# Side-chain replacements in a minibinder against a Helicobacter DUF1104 protein

The site on this Helicobacter DUF1104 domain-containing protein poses a problem of mixed chemistry. Its helices display aromatic and aliphatic side chains close to acidic and basic ones, so a binder has to cover nonpolar surface while leaving charged groups with water or a partner.

Target sequence: MKKILFLIGLLFGGIVYGNDKGVEEIIVQMGFDAMECTFKEMAQVKPEDDNEERKLFDIFWKRCVNEALDKISFSDRIKLNRYYEKNKERVHQKLIEGAEFYTESLINLYQIR

The starting design is a 90-residue minibinder that meets the site with two helices.

Starting sequence: SKKKIKILKKKLDEIYMSFLIEFGRLIFKLRKLLEKLQKLREEESGDDVEEEIEETEEQIDEIVEEVKKLKKKYLALVEEVKQKLIAVEQ

Modelled complex:
Amino acid sequence: MKKILFLIGLLFGGIVYGNDKGVEEIIVQMGFDAMECTFKEMAQVKPEDDNEERKLFDIFWKRCVNEALDKISFSDRIKLNRYYEKNKERVHQKLIEGAEFYTESLINLYQIR
Amino acid sequence: SKKKIKILKKKLDEIYMSFLIEFGRLIFKLRKLLEKLQKLREEESGDDVEEEIEETEEQIDEIVEEVKKLKKKYLALVEEVKQKLIAVEQ
């Protein structure tokens, strides 16, 4: 597993970490699976412009999230849904607030600066 | 009204999902640039290689600025919808 995908999973895990360790593990794994799936699909296409790129990314992301959900047991889906419904706003707020941290962490992982 | 609350909550969900898509797209572009930069730094030195490194670094800086703008934009969109929800739920 490439370090980049691991950092993406750490961002998701860090955002939801403090509330439910079992759910945290599910979200981290689902995040890795969906992002790896999406990046593999995007690597196989050459969109002509930004609009086509956005449309393709949206299609692949939605499909890859559904595929990642299908890999999760029924019991784990119930736990995830309960957690998300209770914490939905906080989870999404933390995702937006954490965007800069994730971006800088990804750059630092490559040790380019 | 219950219907108006449902519409606003659906709009908030759409804003959250739109952020994930746009942010994910920027991260995909960033990863491609970082991989390119890593490969360029493994090549033998030359004026053409150094110029391409500088151009790639500029493109990375542009992505970082786009992330800052995206964050600010989406925090404002979320706040706007949350204020409308507070007003209706009273």

All structures and binding effects here are model predictions, and experiments might show something different. Each mutant is made from the baseline, the best design so far, and compared with it. Replacements always refer to the binder.

## 1. L34R

L34R scores far below the baseline. In helix 1, binder Leu34 lies against target Leu106, Ile107, Tyr110 and Ile112, whereas the mutant cannot be placed reliably on the target. A charged group is probably costly among these largely nonpolar neighbors, and leucine stays.

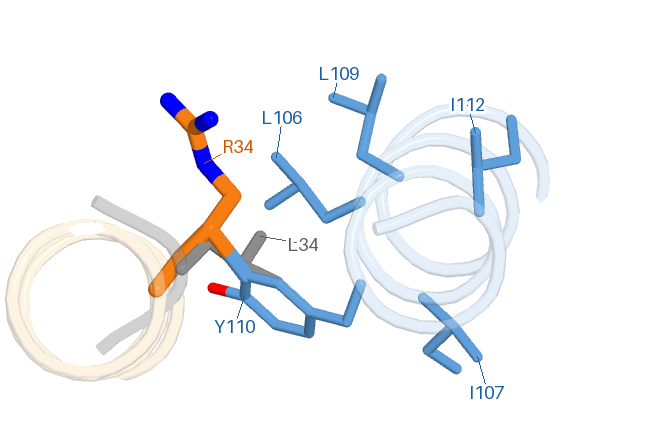
L34R near target Leu106, Ile107 and Tyr110, with the old side chain gray, the new one orange and target residues blue. Here and below, any dashes link polar atoms that lie close in one sampled model; the text follows the consensus of the predictions, so the two can differ.

## 2. F23I and R31G

With F23I and R31G, predicted affinity is lower. Binder Phe23 rests on target Ala99 and Tyr102, but isoleucine only grazes Ala99. Glycine gives up the contact of binder Arg31 with target Phe39. Both replacements shrink helix 1 side chains, and either could account for the decline.

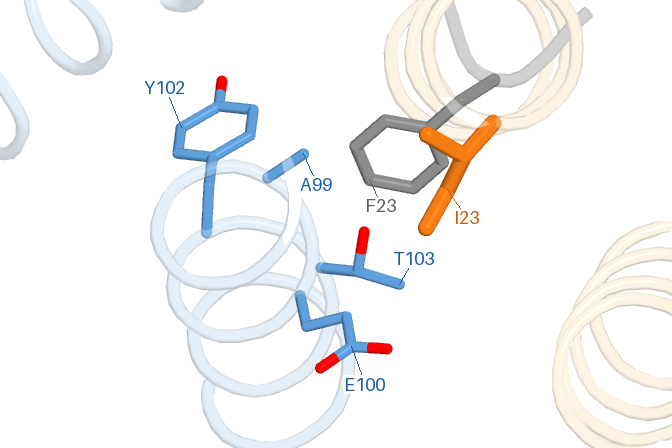
F23I beside target Ala99, Glu100, Tyr102 and Thr103.

## 3. E22R and R25E

The predicted effect of E22R with R25E is strongly negative. In the baseline, binder Glu22 forms a salt bridge with target Arg54, and binder Arg25 forms one with target Glu53. The mutant has no dependable binding geometry. The swap plausibly turns both attractions into repulsions, even though net charge is conserved.

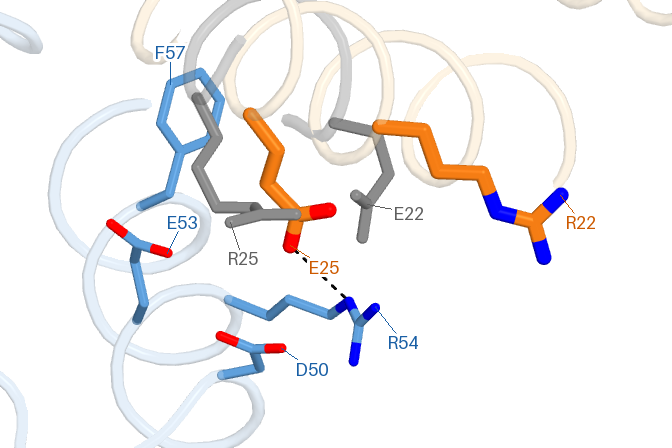
E22R and R25E with target Asp50, Glu53, Arg54 and Phe57.

## 4. R31H and L75V

R31H with L75V scores about level with the baseline, and neither is kept. Binder His31 preserves arginine's contact with target Phe39 and adds a hydrogen bond to target Tyr110. On helix 2, the shorter Val75 loses most of leucine's contact with target Ile96. These changes may offset each other, or both may matter little.

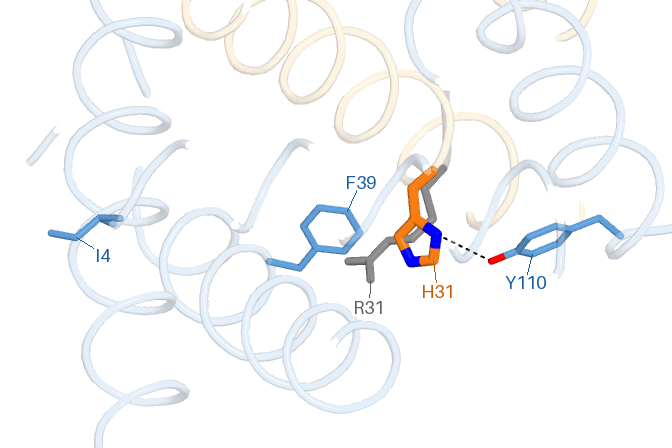
R31H among target Ile4, Phe39 and Tyr110.

## 5. K29R

K29R leaves predicted affinity essentially unchanged. Binder Lys29 pairs with target Asp50 and Glu53, while arginine finds no lasting partner. These particular salt bridges therefore seem dispensable, at least while a positive charge remains nearby.

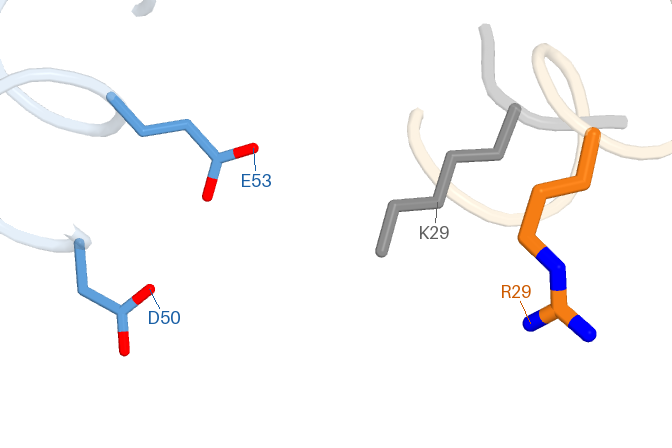
K29R near target Asp50 and Glu53.

## 6. G24Y and L75Y

The mutant carrying G24Y and L75Y scores above the baseline and replaces it. Binder Gly24, in helix 1, scarcely reaches target Phe39 and Phe57. Tyrosine contacts both, along with target Met35, Trp61 and Ala99, and the binder shifts position. Binder Tyr75 only brushes target Gln93 and Ile96, where leucine had packed against Ile96. Filling a hydrophobic hollow at position 24 is the likelier explanation, although the two replacements are not separated.

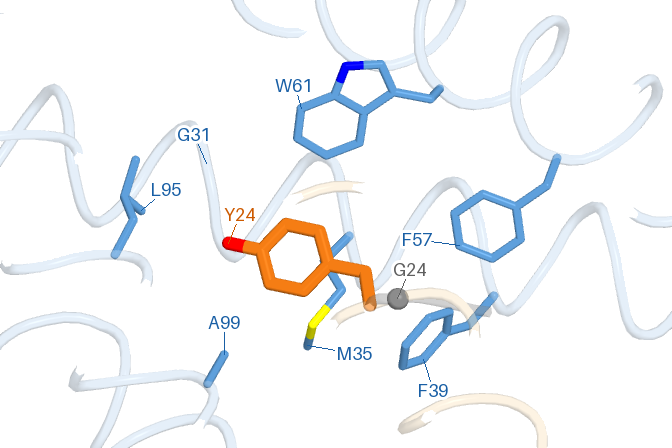
G24Y among target Met35, Phe39, Phe57, Trp61 and Ala99.

## 7. L34W and R41N

Together, L34W and R41N have a neutral predicted effect and are not carried forward. Binder Leu34 now sits against target Leu106 and Tyr110, and tryptophan exchanges Leu106 for Leu109. Neither side chain at binder position 41 holds a steady contact. This patch appears to accept a large uncharged ring without rewarding it.

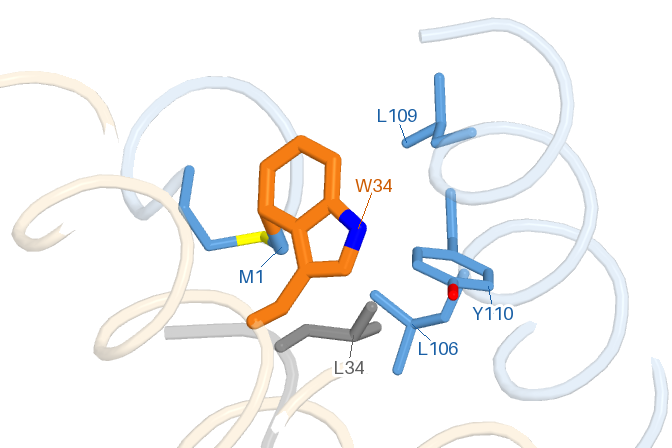
L34W beside target Leu106, Leu109 and Tyr110.

## 8. K71R

By the score, K71R is equivalent to the baseline. On helix 2, binder Lys71 lies against target Glu100, and arginine forms a salt bridge there. An ion pair must repay the cost of shedding water, which may explain why it adds little.

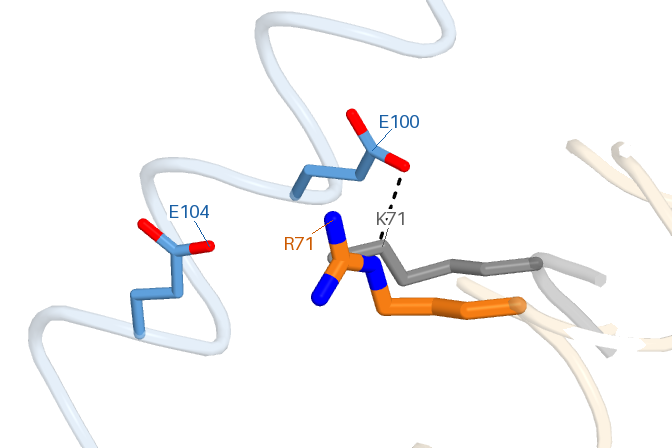
K71R with target Glu100 and Glu104.

## 9. L34H and L37F

Predicted affinity holds steady with L34H and L37F, so both leucines remain. Binder His34 touches target Leu109 in place of Leu106 and Tyr110. Binder Phe37 reaches target Tyr110, whereas Leu37 has no persistent contact. The ring one turn along the helix may make up for the packing lost at position 34.

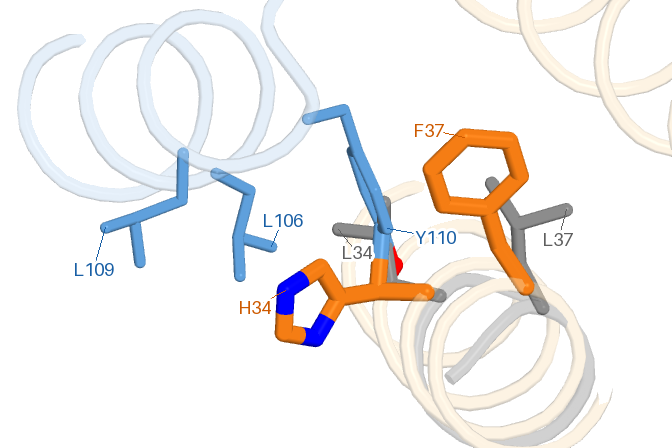
L34H and L37F near target Leu106, Leu109 and Tyr110.

## 10. Y16F and Y24G

Y16F with Y24G is inferior by the score. Returning binder position 24 to glycine leaves only marginal contact with target Phe39 and Phe57, and the binder moves. Binder Phe16 meets target Tyr84, His92 and Leu95, where tyrosine meets Glu89 and His92. The decline occurs with binder Tyr75 still present, which supports a role for Tyr24, though Y16F may contribute.

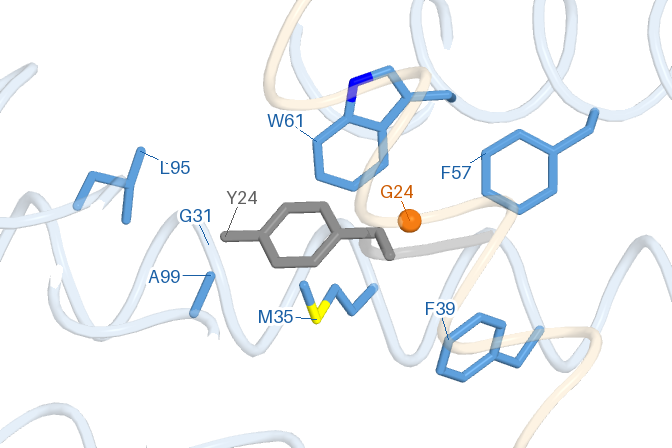
Y24G among target Met35, Phe39, Phe57 and Trp61.

## 11. L20Q and L30P

Combining L20Q and L30P has a negative predicted effect. Binder Gln20 keeps leucine's contact with target Leu95 and adds a hydrogen bond to target His92. Binder Pro30 settles against target Thr103, which Leu30 only skims. These local gains do not explain the result. Proline probably disturbs helix 1 because it lacks a backbone amide hydrogen, and a polar amide may suit position 20 poorly.

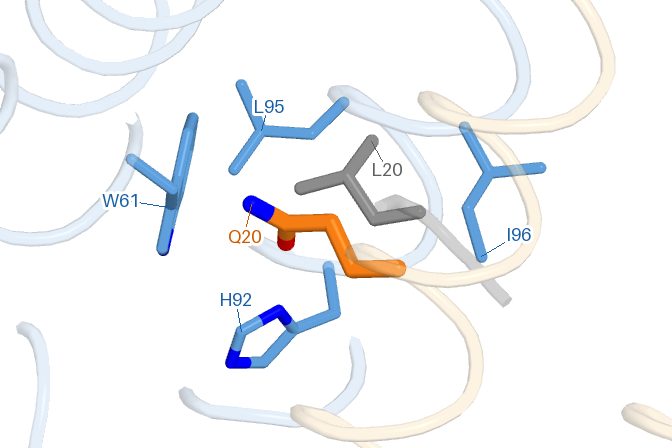
L20Q with target Trp61, His92, Leu95 and Ile96.

## 12. Y16L

With Y16L, predicted affinity is higher, and the mutant becomes the baseline. Binder Tyr16, in helix 1, lies against target Glu89 and His92. Leucine contacts target Lys88 and His92, with a backbone hydrogen bond to the histidine, and binder Leu20 also gains contact with that residue. The smaller side chain may let the helix seat more closely.

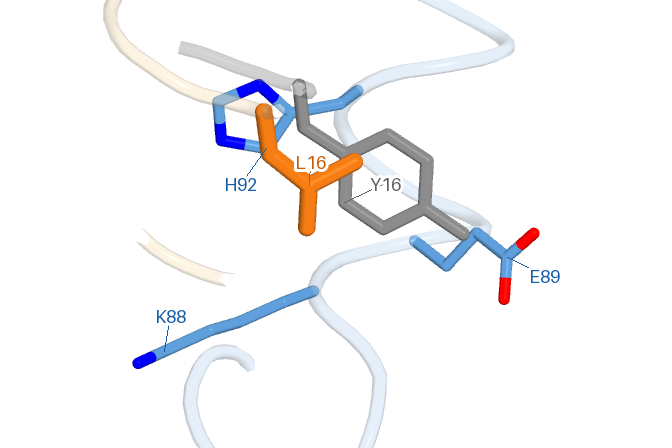
Y16L beside target Lys88, Glu89 and His92.

## 13. Y24I and R25Y

Y24I with R25Y scores below the baseline. Binder Ile24 still touches target Met35, Phe57 and Trp61, gaining Phe39 and losing Ala99. Binder Tyr25 makes a hydrogen bond to target Glu53 in place of arginine's salt bridge. The binder also shifts, and its Leu16 loses the hydrogen bond to target His92. Reduced bulk at position 24, lost charge at 25, or both could be responsible.

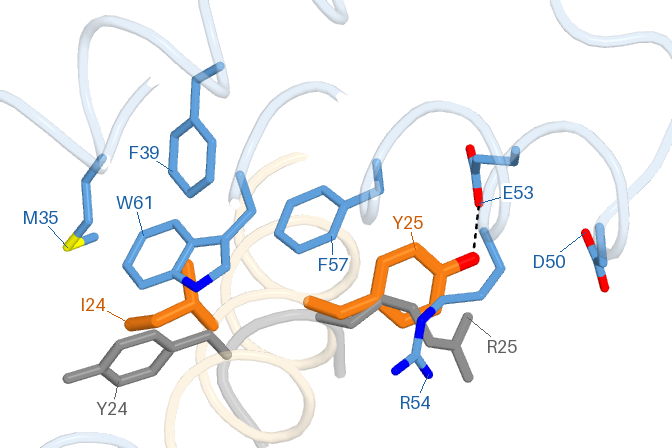
Y24I and R25Y near target Met35, Phe39, Glu53, Phe57 and Trp61.

## 14. R25K and F28K

R25K with F28K is superior by the score, and both enter the baseline. Binder Lys25 keeps the salt bridge to target Glu53 without arginine's close approach to the like-charged target Arg54. Binder position 28 gives up packing against target Phe39, Met42 and Ala43, and its lysine also pairs with Glu53.

The binder repositions, bringing its Lys9 to the backbone of target Glu85 and its Leu12 against target Lys88 and Glu89. Better charge matching and the new seating plausibly outweigh the lost ring, but neither replacement can be credited alone.

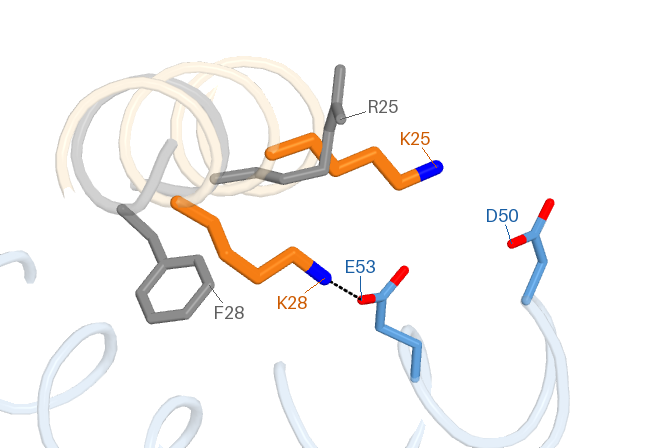
R25K and F28K with target Asp50 and Glu53, the old binder laid onto the new pose.

## 15. Y74F and Y75W

Y74F and Y75W make no appreciable difference to predicted affinity, and the tyrosines stay. Either ring at binder position 74 rests on target Ile96, suggesting that the hydroxyl is unnecessary. Binder Trp75 retains tyrosine's contacts with target Gln93 and Glu97 and adds a hydrogen bond to Glu97, without evident benefit.

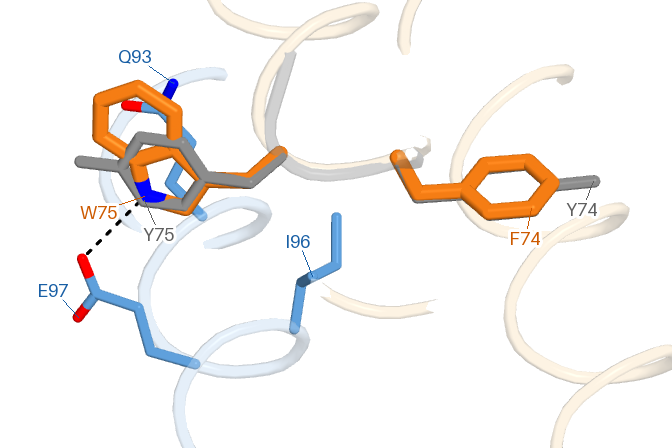
Y74F and Y75W beside target Gln93, Ile96 and Glu97.

## 16. Y75N and L85G

Predicted affinity is lower for Y75N with L85G. Binder Asn75 hydrogen-bonds to target Glu97, but loses tyrosine's packing against Gln93 and Glu97 and its backbone hydrogen bond to Gln93. Binder Gly85 loses leucine's faint contact with target Glu89. The cause may be the missing ring, or a loosening of helix 2 by two residues with low helical propensity.

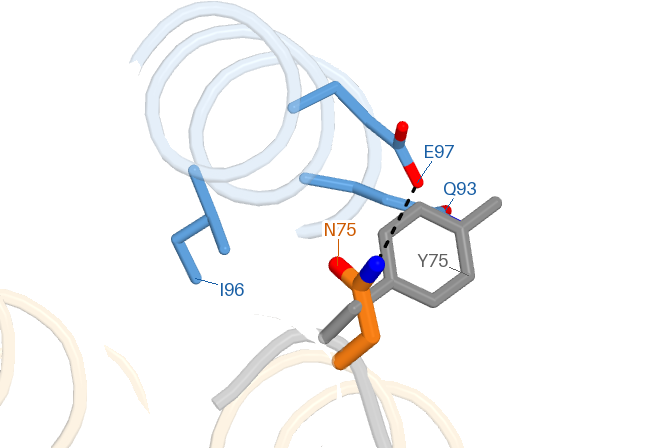
Y75N near target Gln93, Ile96 and Glu97.

## 17. L12V and K71V

The mutant with L12V and K71V scores on a par with the baseline and is not adopted. Binder Val12 keeps leucine's contacts with target Lys88, Glu89 and His92. Binder Val71 lies against target Ile96 and Glu100, giving up lysine's salt bridge to the latter. The bridge from binder Lys25 to target Glu53 also disappears, again suggesting that individual ion pairs can be spared.

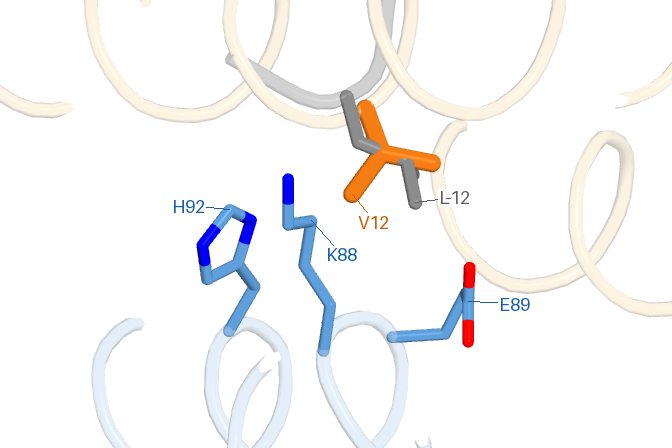
L12V with target Lys88, Glu89 and His92.

## The final design

The best design overall is mutant 14, which carries Y16L, G24Y, R25K, F28K and L75Y. It scores far above the starting design, and its interface is predicted with confidence.

Final sequence: SKKKIKILKKKLDEILMSFLIEFYKLIKKLRKLLEKLQKLREEESGDDVEEEIEETEEQIDEIVEEVKKLKKKYYALVEEVKQKLIAVEQ

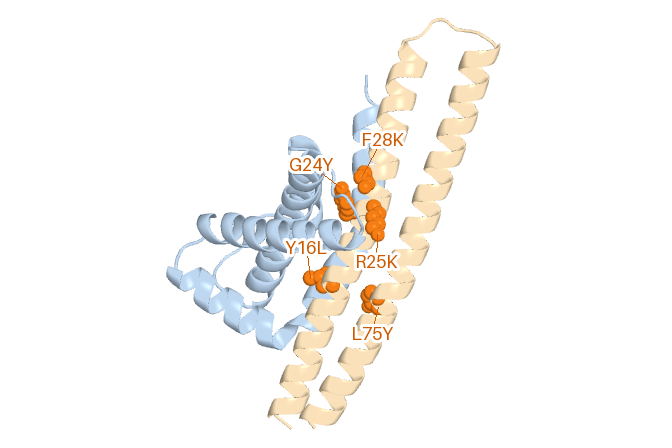
The whole final complex, with the target pale blue, the binder pale orange and side chains that differ from the start as orange spheres.

## What this target wants from a binder

The predictions favor a hydrophobic face on helix 1. Binder Met17, Leu20, Phe23, Tyr24 and Ile27 together cover target Met35, Phe39, Phe57, Trp61 and Tyr102. Aromatic rings appear preferable at positions 23 and 24, although that evidence comes from paired replacements. Toward one end, leucine outscores tyrosine at binder position 16, next to target His92. Toward the other, binder position 34 accepts leucine, tryptophan or histidine near target Tyr110.

Beside this face, the predictions favor lysines at binder positions 25 and 28, facing target Glu53. On helix 2, aromatic residues at 74 and 75 suit the surface around target Gln93, Ile96 and Glu97 in the final pose, while position 71 tolerates lysine, arginine or valine. An extra hydrogen bond or salt bridge often leaves predicted affinity unchanged.

The clearest things to avoid in the binder are arginine at 34 and the charge swap at 22 and 25. With less certainty, because each comes with a second replacement, the predictions also disfavor shrinking the rings at 23, 24 or 75 and placing glycine or proline within the helices.